Interviewer: What is the target, and where does the binder sit?

Designer: It is a ChsH2 C-terminal OB-fold domain-containing protein from Eubacteriales. The site spans an exposed strand edge, a neighbouring hydrophobic surface and the surrounding loops. All structures and outcomes here are computed predictions, untested by experiment.

Interviewer: The target's sequence is: MTKVLKVELPFDLRTSYDNNIFFETAHNEKKFILPYCNSCNQYYWPAGFICQHCGSKDVEWREASGRGKLYSFVEGRFAFHPAIKEYLPIAICTVDLDEGPRVFGRLVNYDDIEKVPYDVPVNLVWLEDEAKGITITGWELEANTEDK

The starting minibinder, 71 residues long, is: GGLFERLFPVKLRPDNPLYALAREAKRLSEEHERRGEREKAEEVLERFGYLLYEAAVEQVFDPEEAIRQLQ

Co-folded model of the target and the binder:
Amino acid sequence: MTKVLKVELPFDLRTSYDNNIFFETAHNEKKFILPYCNSCNQYYWPAGFICQHCGSKDVEWREASGRGKLYSFVEGRFAFHPAIKEYLPIAICTVDLDEGPRVFGRLVNYDDIEKVPYDVPVNLVWLEDEAKGITITGWELEANTEDK
Amino acid sequence: GGLFERLFPVKLRPDNPLYALAREAKRLSEEHERRGEREKAEEVLERFGYLLYEAAVEQVFDPEEAIRQLQ
């Protein structure tokens, strides 16, 4: 079950024709979907109407697990806009999904960035701003989840 | 350390697409600091922070374009 955290986000979400459905599905259904190529039988990212691996147009969106390994991360402590100041620090990460693709997201639910290890299991956490009607991806260390 | 290290604790590995952006942001901001151009160094770091946030939120990241935007 994918956790949903209610948050305030400083900006509206900018989407493209290629990835609009990813964000709509995340917000409206809380489902993590990825593009899948039926010709070479693998997930790919970023989104697009053509498989970036083989060039096939035989692609579709499929639900994915929301699980992966934390690859790299950076903690930002500097406000690039006045609206972001109250939300600092904000950590950004890349995650190698169990399905194969590497994706970006926010790293959440950690105590000290200096103690966060590479290559550990992470799980998707939805970061939802109800007022703006948007939902984005967060990732938390599996070791930090409470088993209740 | 300099402004970059204090404001952006970085745990990026060299093969991460964000690594090149971070390295360039550090280089440019340090160059400005050496010239006594504190304000310009901070502008580089503002653009870097924005680009990191944009990548995480919007899931689109082109390293070459992002580096051009630092300048």

The binder's Leu52, in its third helix, touches target Val74. What does methionine in its place do to affinity?

Designer: Nothing meaningful, the prediction says. Methionine keeps that contact and also reaches target Ile92, so either hydrophobic side chain seems to fit. Only improvements are carried forward, so leucine stays.

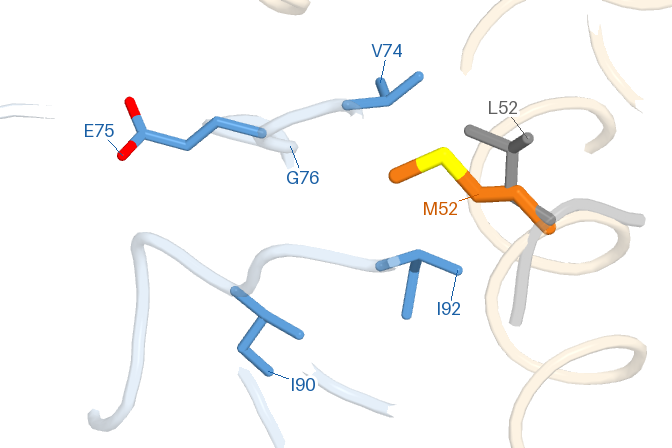
Methionine in place of Leu52 near target Val74 and Ile92, with the old side chain gray, the new one orange and target residues blue. In every panel, a dashed line is a polar contact in that particular model; only those that persist from model to model count as bonds in the text.

Interviewer: Binder Gly49, in the same helix, only grazes target Phe80. With arginine in its place, how does the mutant compare with the best design so far?

Designer: It is predicted to bind far worse. No reliable bound arrangement emerges, so I can only infer that a long, charged side chain is unwelcome beside the target's aromatic rings.

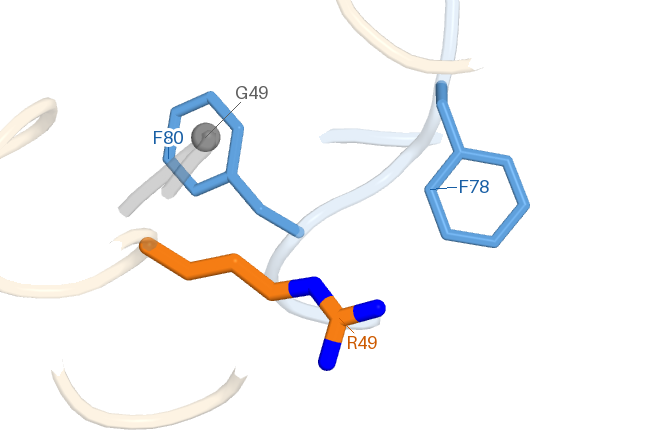
Arginine in place of Gly49, near target Phe78 and Phe80.

Interviewer: Further along that helix, Glu54 forms a salt bridge with target Arg14. Does aspartate in its place reduce affinity?

Designer: No, predicted affinity seems steady. The shorter acid still pairs with Arg14, which may be enough, although binder Glu58 loses its own salt bridge to that arginine.

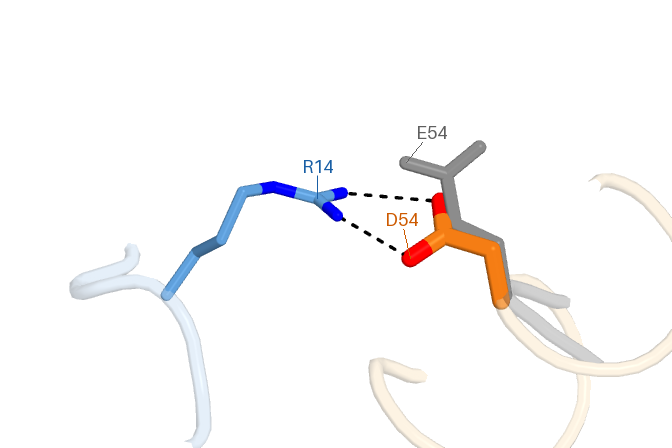
Aspartate in place of Glu54, near target Arg14.

Interviewer: Glu46, also in the binder's third helix, lies against target Phe78 and Phe80. Would a mutant with alanine in its place bind better or worse?

Designer: Neither; the prediction is about the same. Alanine still touches both rings, suggesting that the acidic tip adds little.

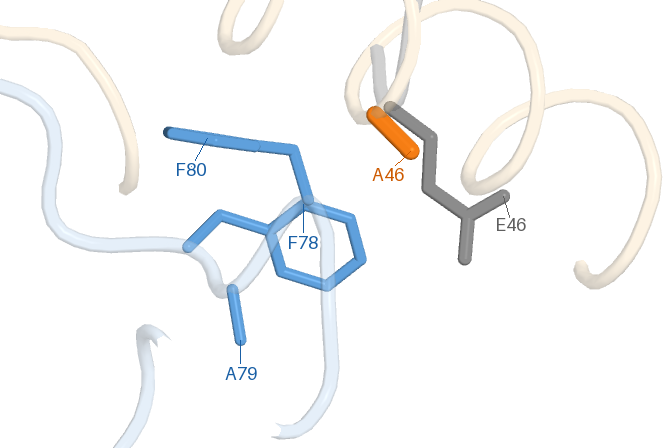
Alanine in place of Glu46, near target Phe78 and Phe80.

Interviewer: In the loop after that helix, binder Gln59 touches target Phe23, Trp45 and Phe104, and hydrogen bonds to the target's Thr137 and Phe104 backbone. How does alanine in its place alter recognition?

Designer: Modelled recognition worsens. Alanine retains only Trp45, adding a hydrogen bond to it through the binder's backbone. A methyl group probably cannot replace an amide that both fills this space and satisfies its polar groups.

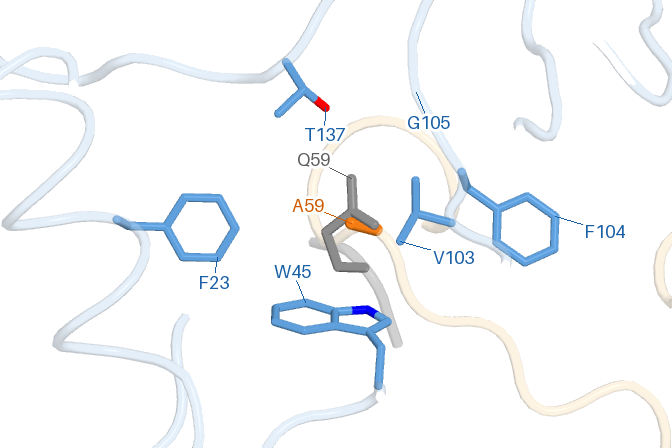
Alanine in place of Gln59, near target Phe23, Trp45, Phe104 and Thr137.

Interviewer: Leu7, in the binder's first helix, touches target Phe78 and shares a backbone hydrogen bond with target Arg77. Does valine in its place give better affinity?

Designer: No, computed affinity is about equal. Valine preserves both interactions and also leans on Arg77. The hydrogen bond needs no particular side chain, which may explain the tolerance.

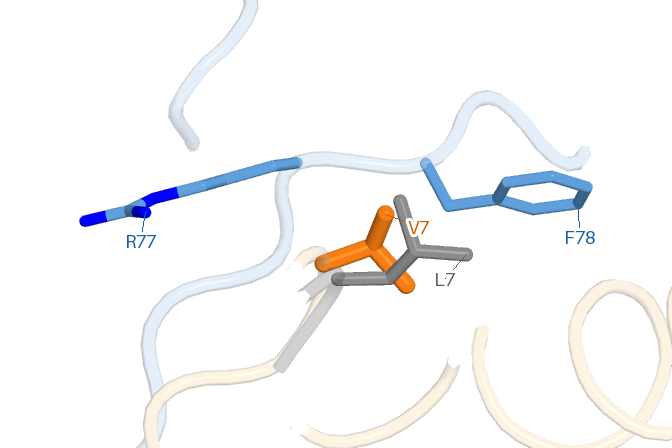
Valine in place of Leu7, near target Arg77 and Phe78.

Interviewer: Leu12, in the loop after the binder's strand, rests against target Ser72 and Phe73. What does glutamate in its place do to affinity?

Designer: It lowers predicted affinity. Glutamate finds no lasting contact, and hydrogen bonds from binder Arg13 to target Ser72 and binder Asn16 to target Thr94 disappear. Leucine probably seats this loop, whereas a polar side chain prefers water.

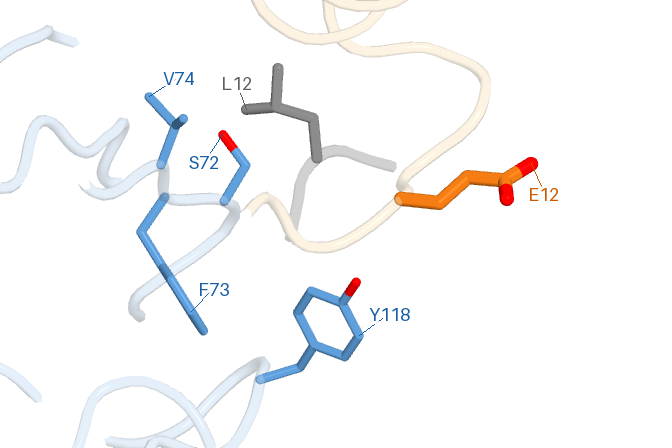
Glutamate in place of Leu12, near target Ser72, Phe73 and Val74.

Interviewer: Next door, binder Arg13 forms a salt bridge with target Asp119, touches target Tyr71 and Tyr118, and hydrogen bonds with the target's Ser72 and Tyr71 backbone. How does the binder fare with glutamate in its place?

Designer: It is expected to bind worse than the best design so far. Of those interactions, only the packing against Tyr71 survives. Reversing the charge likely turns attraction to Asp119 into repulsion.

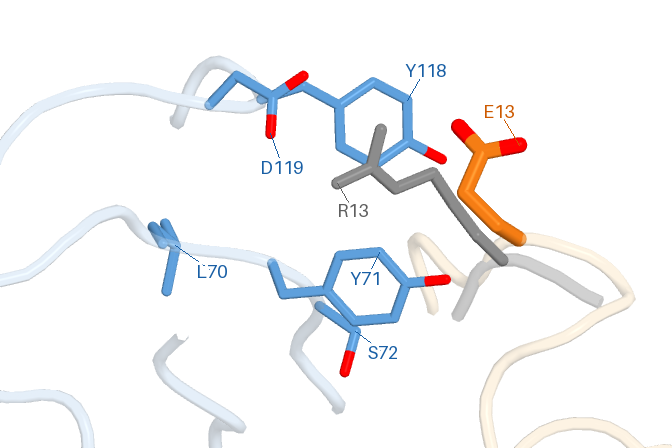
Glutamate in place of Arg13, near target Tyr71, Tyr118 and Asp119.

Interviewer: Tyr53, in the binder's third helix, nestles among target Pro10, Phe11, Phe80, Ile84 and Ile90. Does leucine in its place reduce affinity?

Designer: No, it seems steady in the prediction. Leucine loses the isoleucines but keeps the rest, and binder Val57 now meets target Phe11. A smaller hydrophobic residue apparently covers enough of this patch.

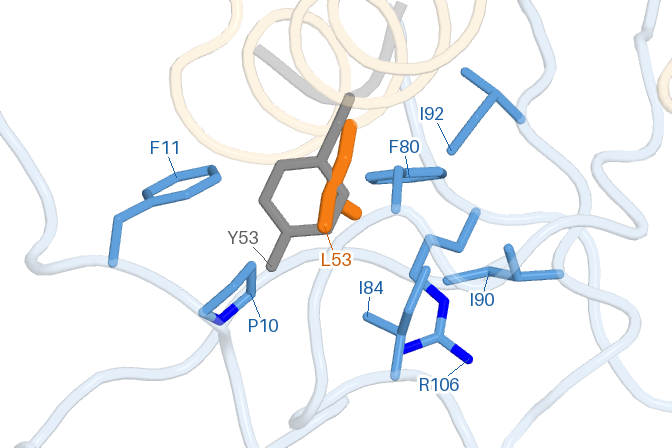
Leucine in place of Tyr53, near target Pro10, Phe11, Phe80, Ile84 and Ile90.

Interviewer: On the binder's strand, Lys11 pairs backbones with target Phe73 and lies against that residue and target Tyr118. Would the mutant with valine in its place bind the target better or worse than the best design so far?

Designer: Worse, as modelled. The backbone hydrogen bond goes, and valine only brushes target Ser72, Phe73 and Tyr118. Valine generally suits strands, but lysine's long hydrocarbon stem probably reaches these rings better.

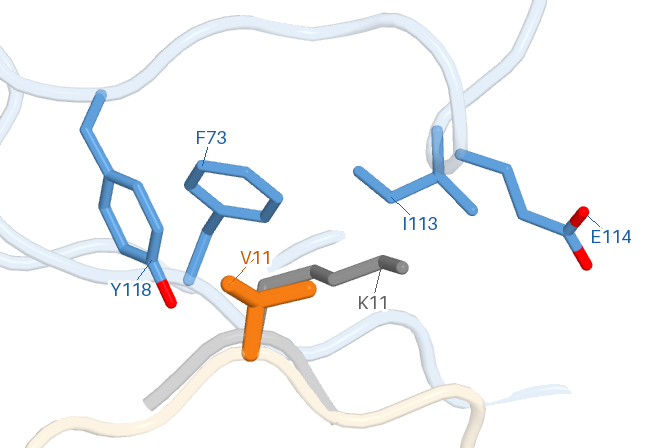
Valine in place of Lys11, near target Phe73 and Tyr118.

Interviewer: Glu58, ending the binder's third helix, meets target Arg14 through packing, a salt bridge and a hydrogen bond to its backbone. How does glutamine in its place alter recognition?

Designer: Predicted recognition improves, making this the best design so far. The salt bridge goes, but glutamine keeps the other interactions, touches target Leu13 and hydrogen bonds to the backbone of target Asp12. An amide both donates and accepts hydrogen bonds, which likely suits this stretch of backbone.

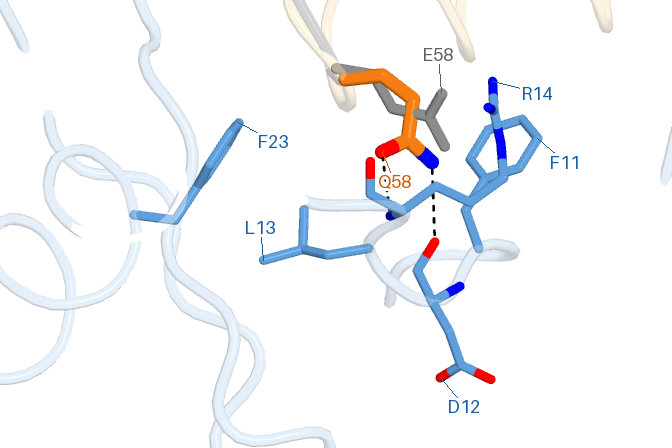
Glutamine in place of Glu58, near target Asp12, Leu13 and Arg14.

Interviewer: So Gln58 carries forward. Arg6, in the binder's first helix, hydrogen bonds through its backbone to target Arg77. Does aspartate in its place give better affinity?

Designer: No, expected affinity is about equal. The same bond persists despite the reversed charge, suggesting that this side chain matters little to the interface.

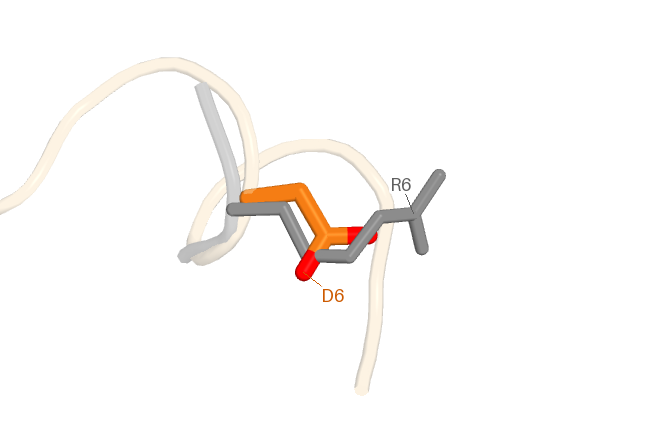
Aspartate in place of Arg6, with no target residue close enough to be drawn.

Interviewer: Binder Glu54 now touches target Phe11 besides pairing with target Arg14. What does tryptophan in its place do to affinity?

Designer: Computed affinity holds steady. The ring lies against both residues, so its packing may offset the lost salt bridge.

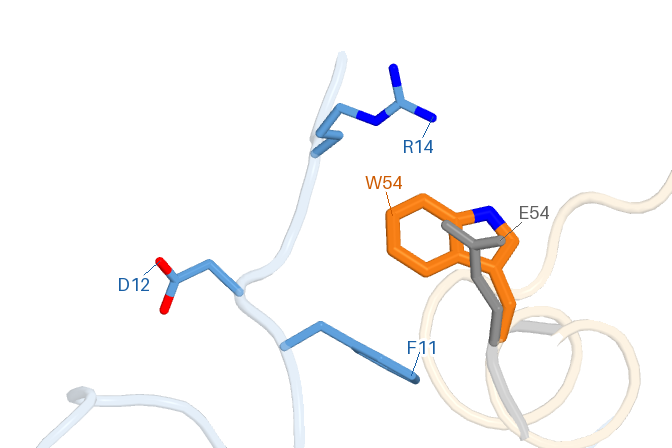
Tryptophan in place of Glu54, near target Phe11 and Arg14.

Interviewer: Its helix neighbour, binder Ala55, touches target Phe104. With valine in its place, how does the mutant compare with the best design so far?

Designer: It is predicted to bind worse. Valine still touches Phe104, while binder Tyr53 trades target Ile90 and Ile92 for Ile84. The contacts give no clear explanation, though a branched side chain may crowd this spot or strain the helix.

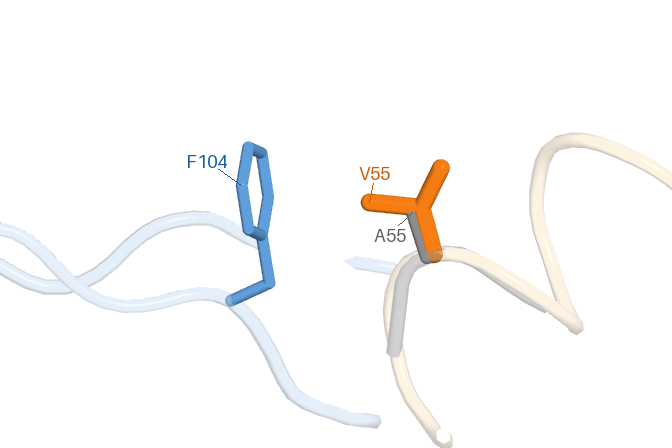
Valine in place of Ala55, near target Phe104.

Interviewer: Back in the binder's loop, Leu12 still rests on target Ser72 and Phe73. Does glutamine in its place reduce affinity?

Designer: Yes, predicted affinity seems to fall sharply. Glutamine makes no stable contact, binder Arg13 loses its hydrogen bonds with target Tyr71 and Ser72, and binder Phe8 leaves target Val74. Since neutral glutamine and charged glutamate both do harm, the likely problem is losing leucine's hydrophobic packing.

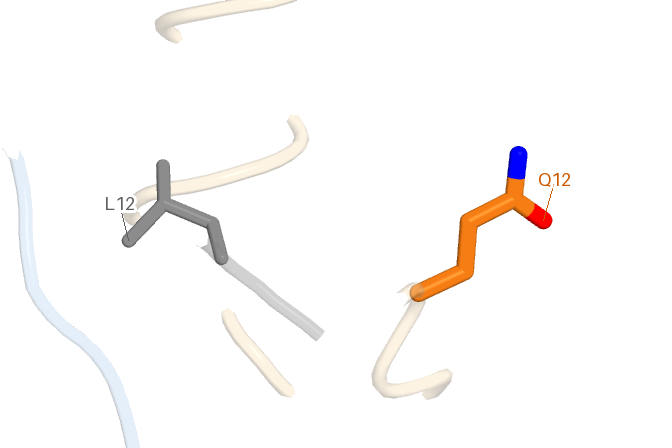
Glutamine in place of Leu12, with the old binder laid onto the new pose and no target residue close enough to be drawn.

Interviewer: Pro9, on the binder's strand, pairs backbones with target Glu75 and touches it along with target Arg77 and Ile113. Would a mutant with tyrosine in its place bind better or worse?

Designer: Better, by prediction, so Tyr9 joins Gln58 in the best design so far. It keeps the backbone bond and Ile113, and trades its other packing for target Phe73 and Glu114. The ring probably covers enough surface to outweigh losses elsewhere, including binder Phe8's contact with target Phe78.

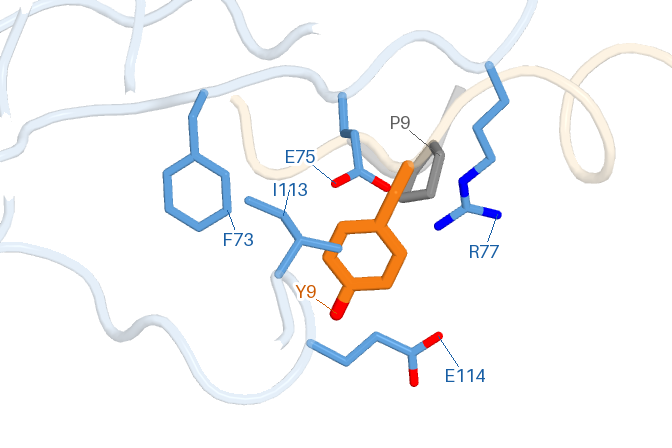
Tyrosine in place of Pro9, near target Phe73, Glu75, Ile113 and Glu114.

Interviewer: In the third helix, binder Gly49 still only skims target Phe80. How does phenylalanine in its place alter recognition?

Designer: Modelled recognition improves, and the edit is kept. The ring settles against target Gly76, Phe78, Phe80 and Ile90, and binder Phe8 regains Phe78. There appears to be a hydrophobic hollow here, suggesting that arginine's trouble is more its chemistry than its size.

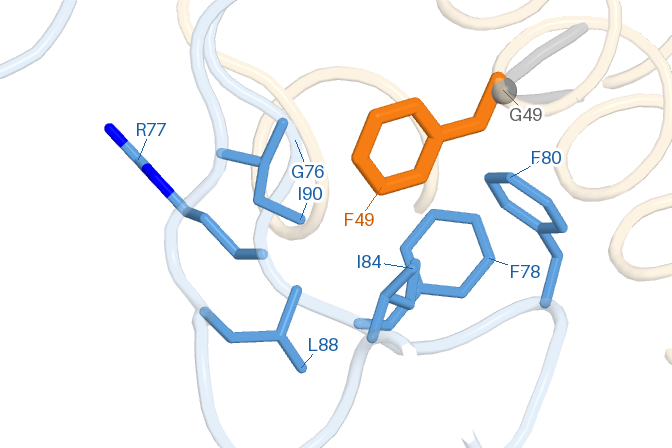
Phenylalanine in place of Gly49, near target Gly76, Phe78, Phe80 and Ile90.

Interviewer: Binder Glu54 retains its contact with target Phe11 and its salt bridge with target Arg14. Does glutamine in its place give better affinity than the best design so far?

Designer: No, predicted affinity is about equal, so glutamate stays. Glutamine keeps only Phe11. As with tryptophan, the salt bridge looks dispensable.

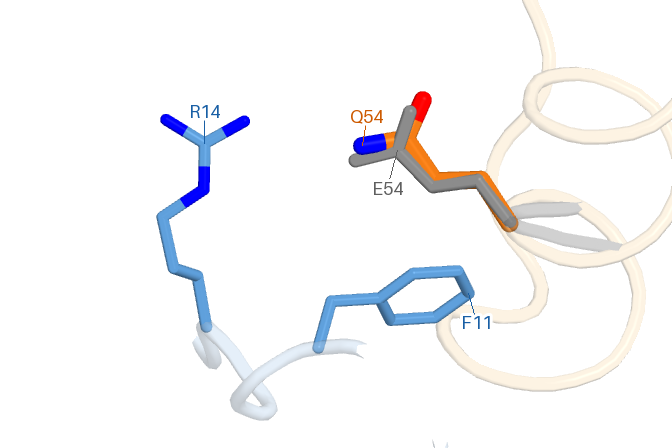
Glutamine in place of Glu54, near target Phe11 and Arg14.

Interviewer: Which design comes out best overall?

Designer: The one with tyrosine in place of Pro9, phenylalanine in place of Gly49 and glutamine in place of Glu58. It is predicted to bind far better than the starting design, with a confidently modelled interface.

Its sequence is: GGLFERLFYVKLRPDNPLYALAREAKRLSEEHERRGEREKAEEVLERFFYLLYEAAVQQVFDPEEAIRQLQ

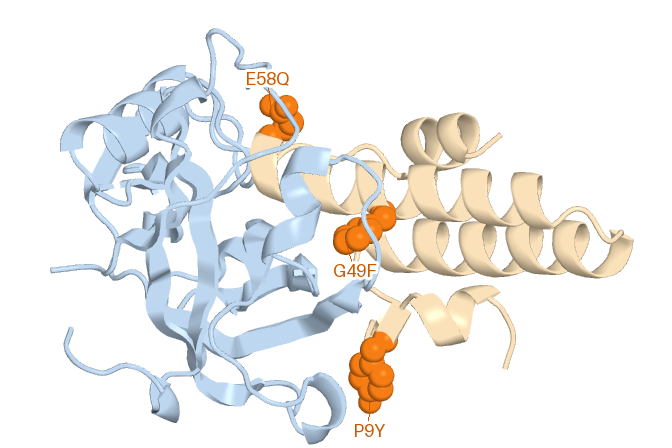
The whole final complex, with the target pale blue, the binder pale orange and side chains that differ from the start as orange spheres.

Interviewer: What does this target want from a binder?

Designer: The predictions favor a binder strand paired with the backbone of target Phe73 and Glu75. Along it and the following loop, they favor an aromatic ring at binder position 9, a long side chain at 11, hydrophobic leucine at 12, and arginine at 13 facing target Asp119.

Around the binder's third helix, they favor phenylalanine in the hollow at 49, hydrophobic residues at 52 and 53, a small alanine at 55, and glutamines at 58 and 59 that hydrogen bond to the target's backbone. Binder positions 6, 7, 46 and 54 tolerate the replacements tried.

They argue against polar residues at binder position 12, an acid at 13, arginine at 49, valine at 11 or 55, and trimming 59 to alanine.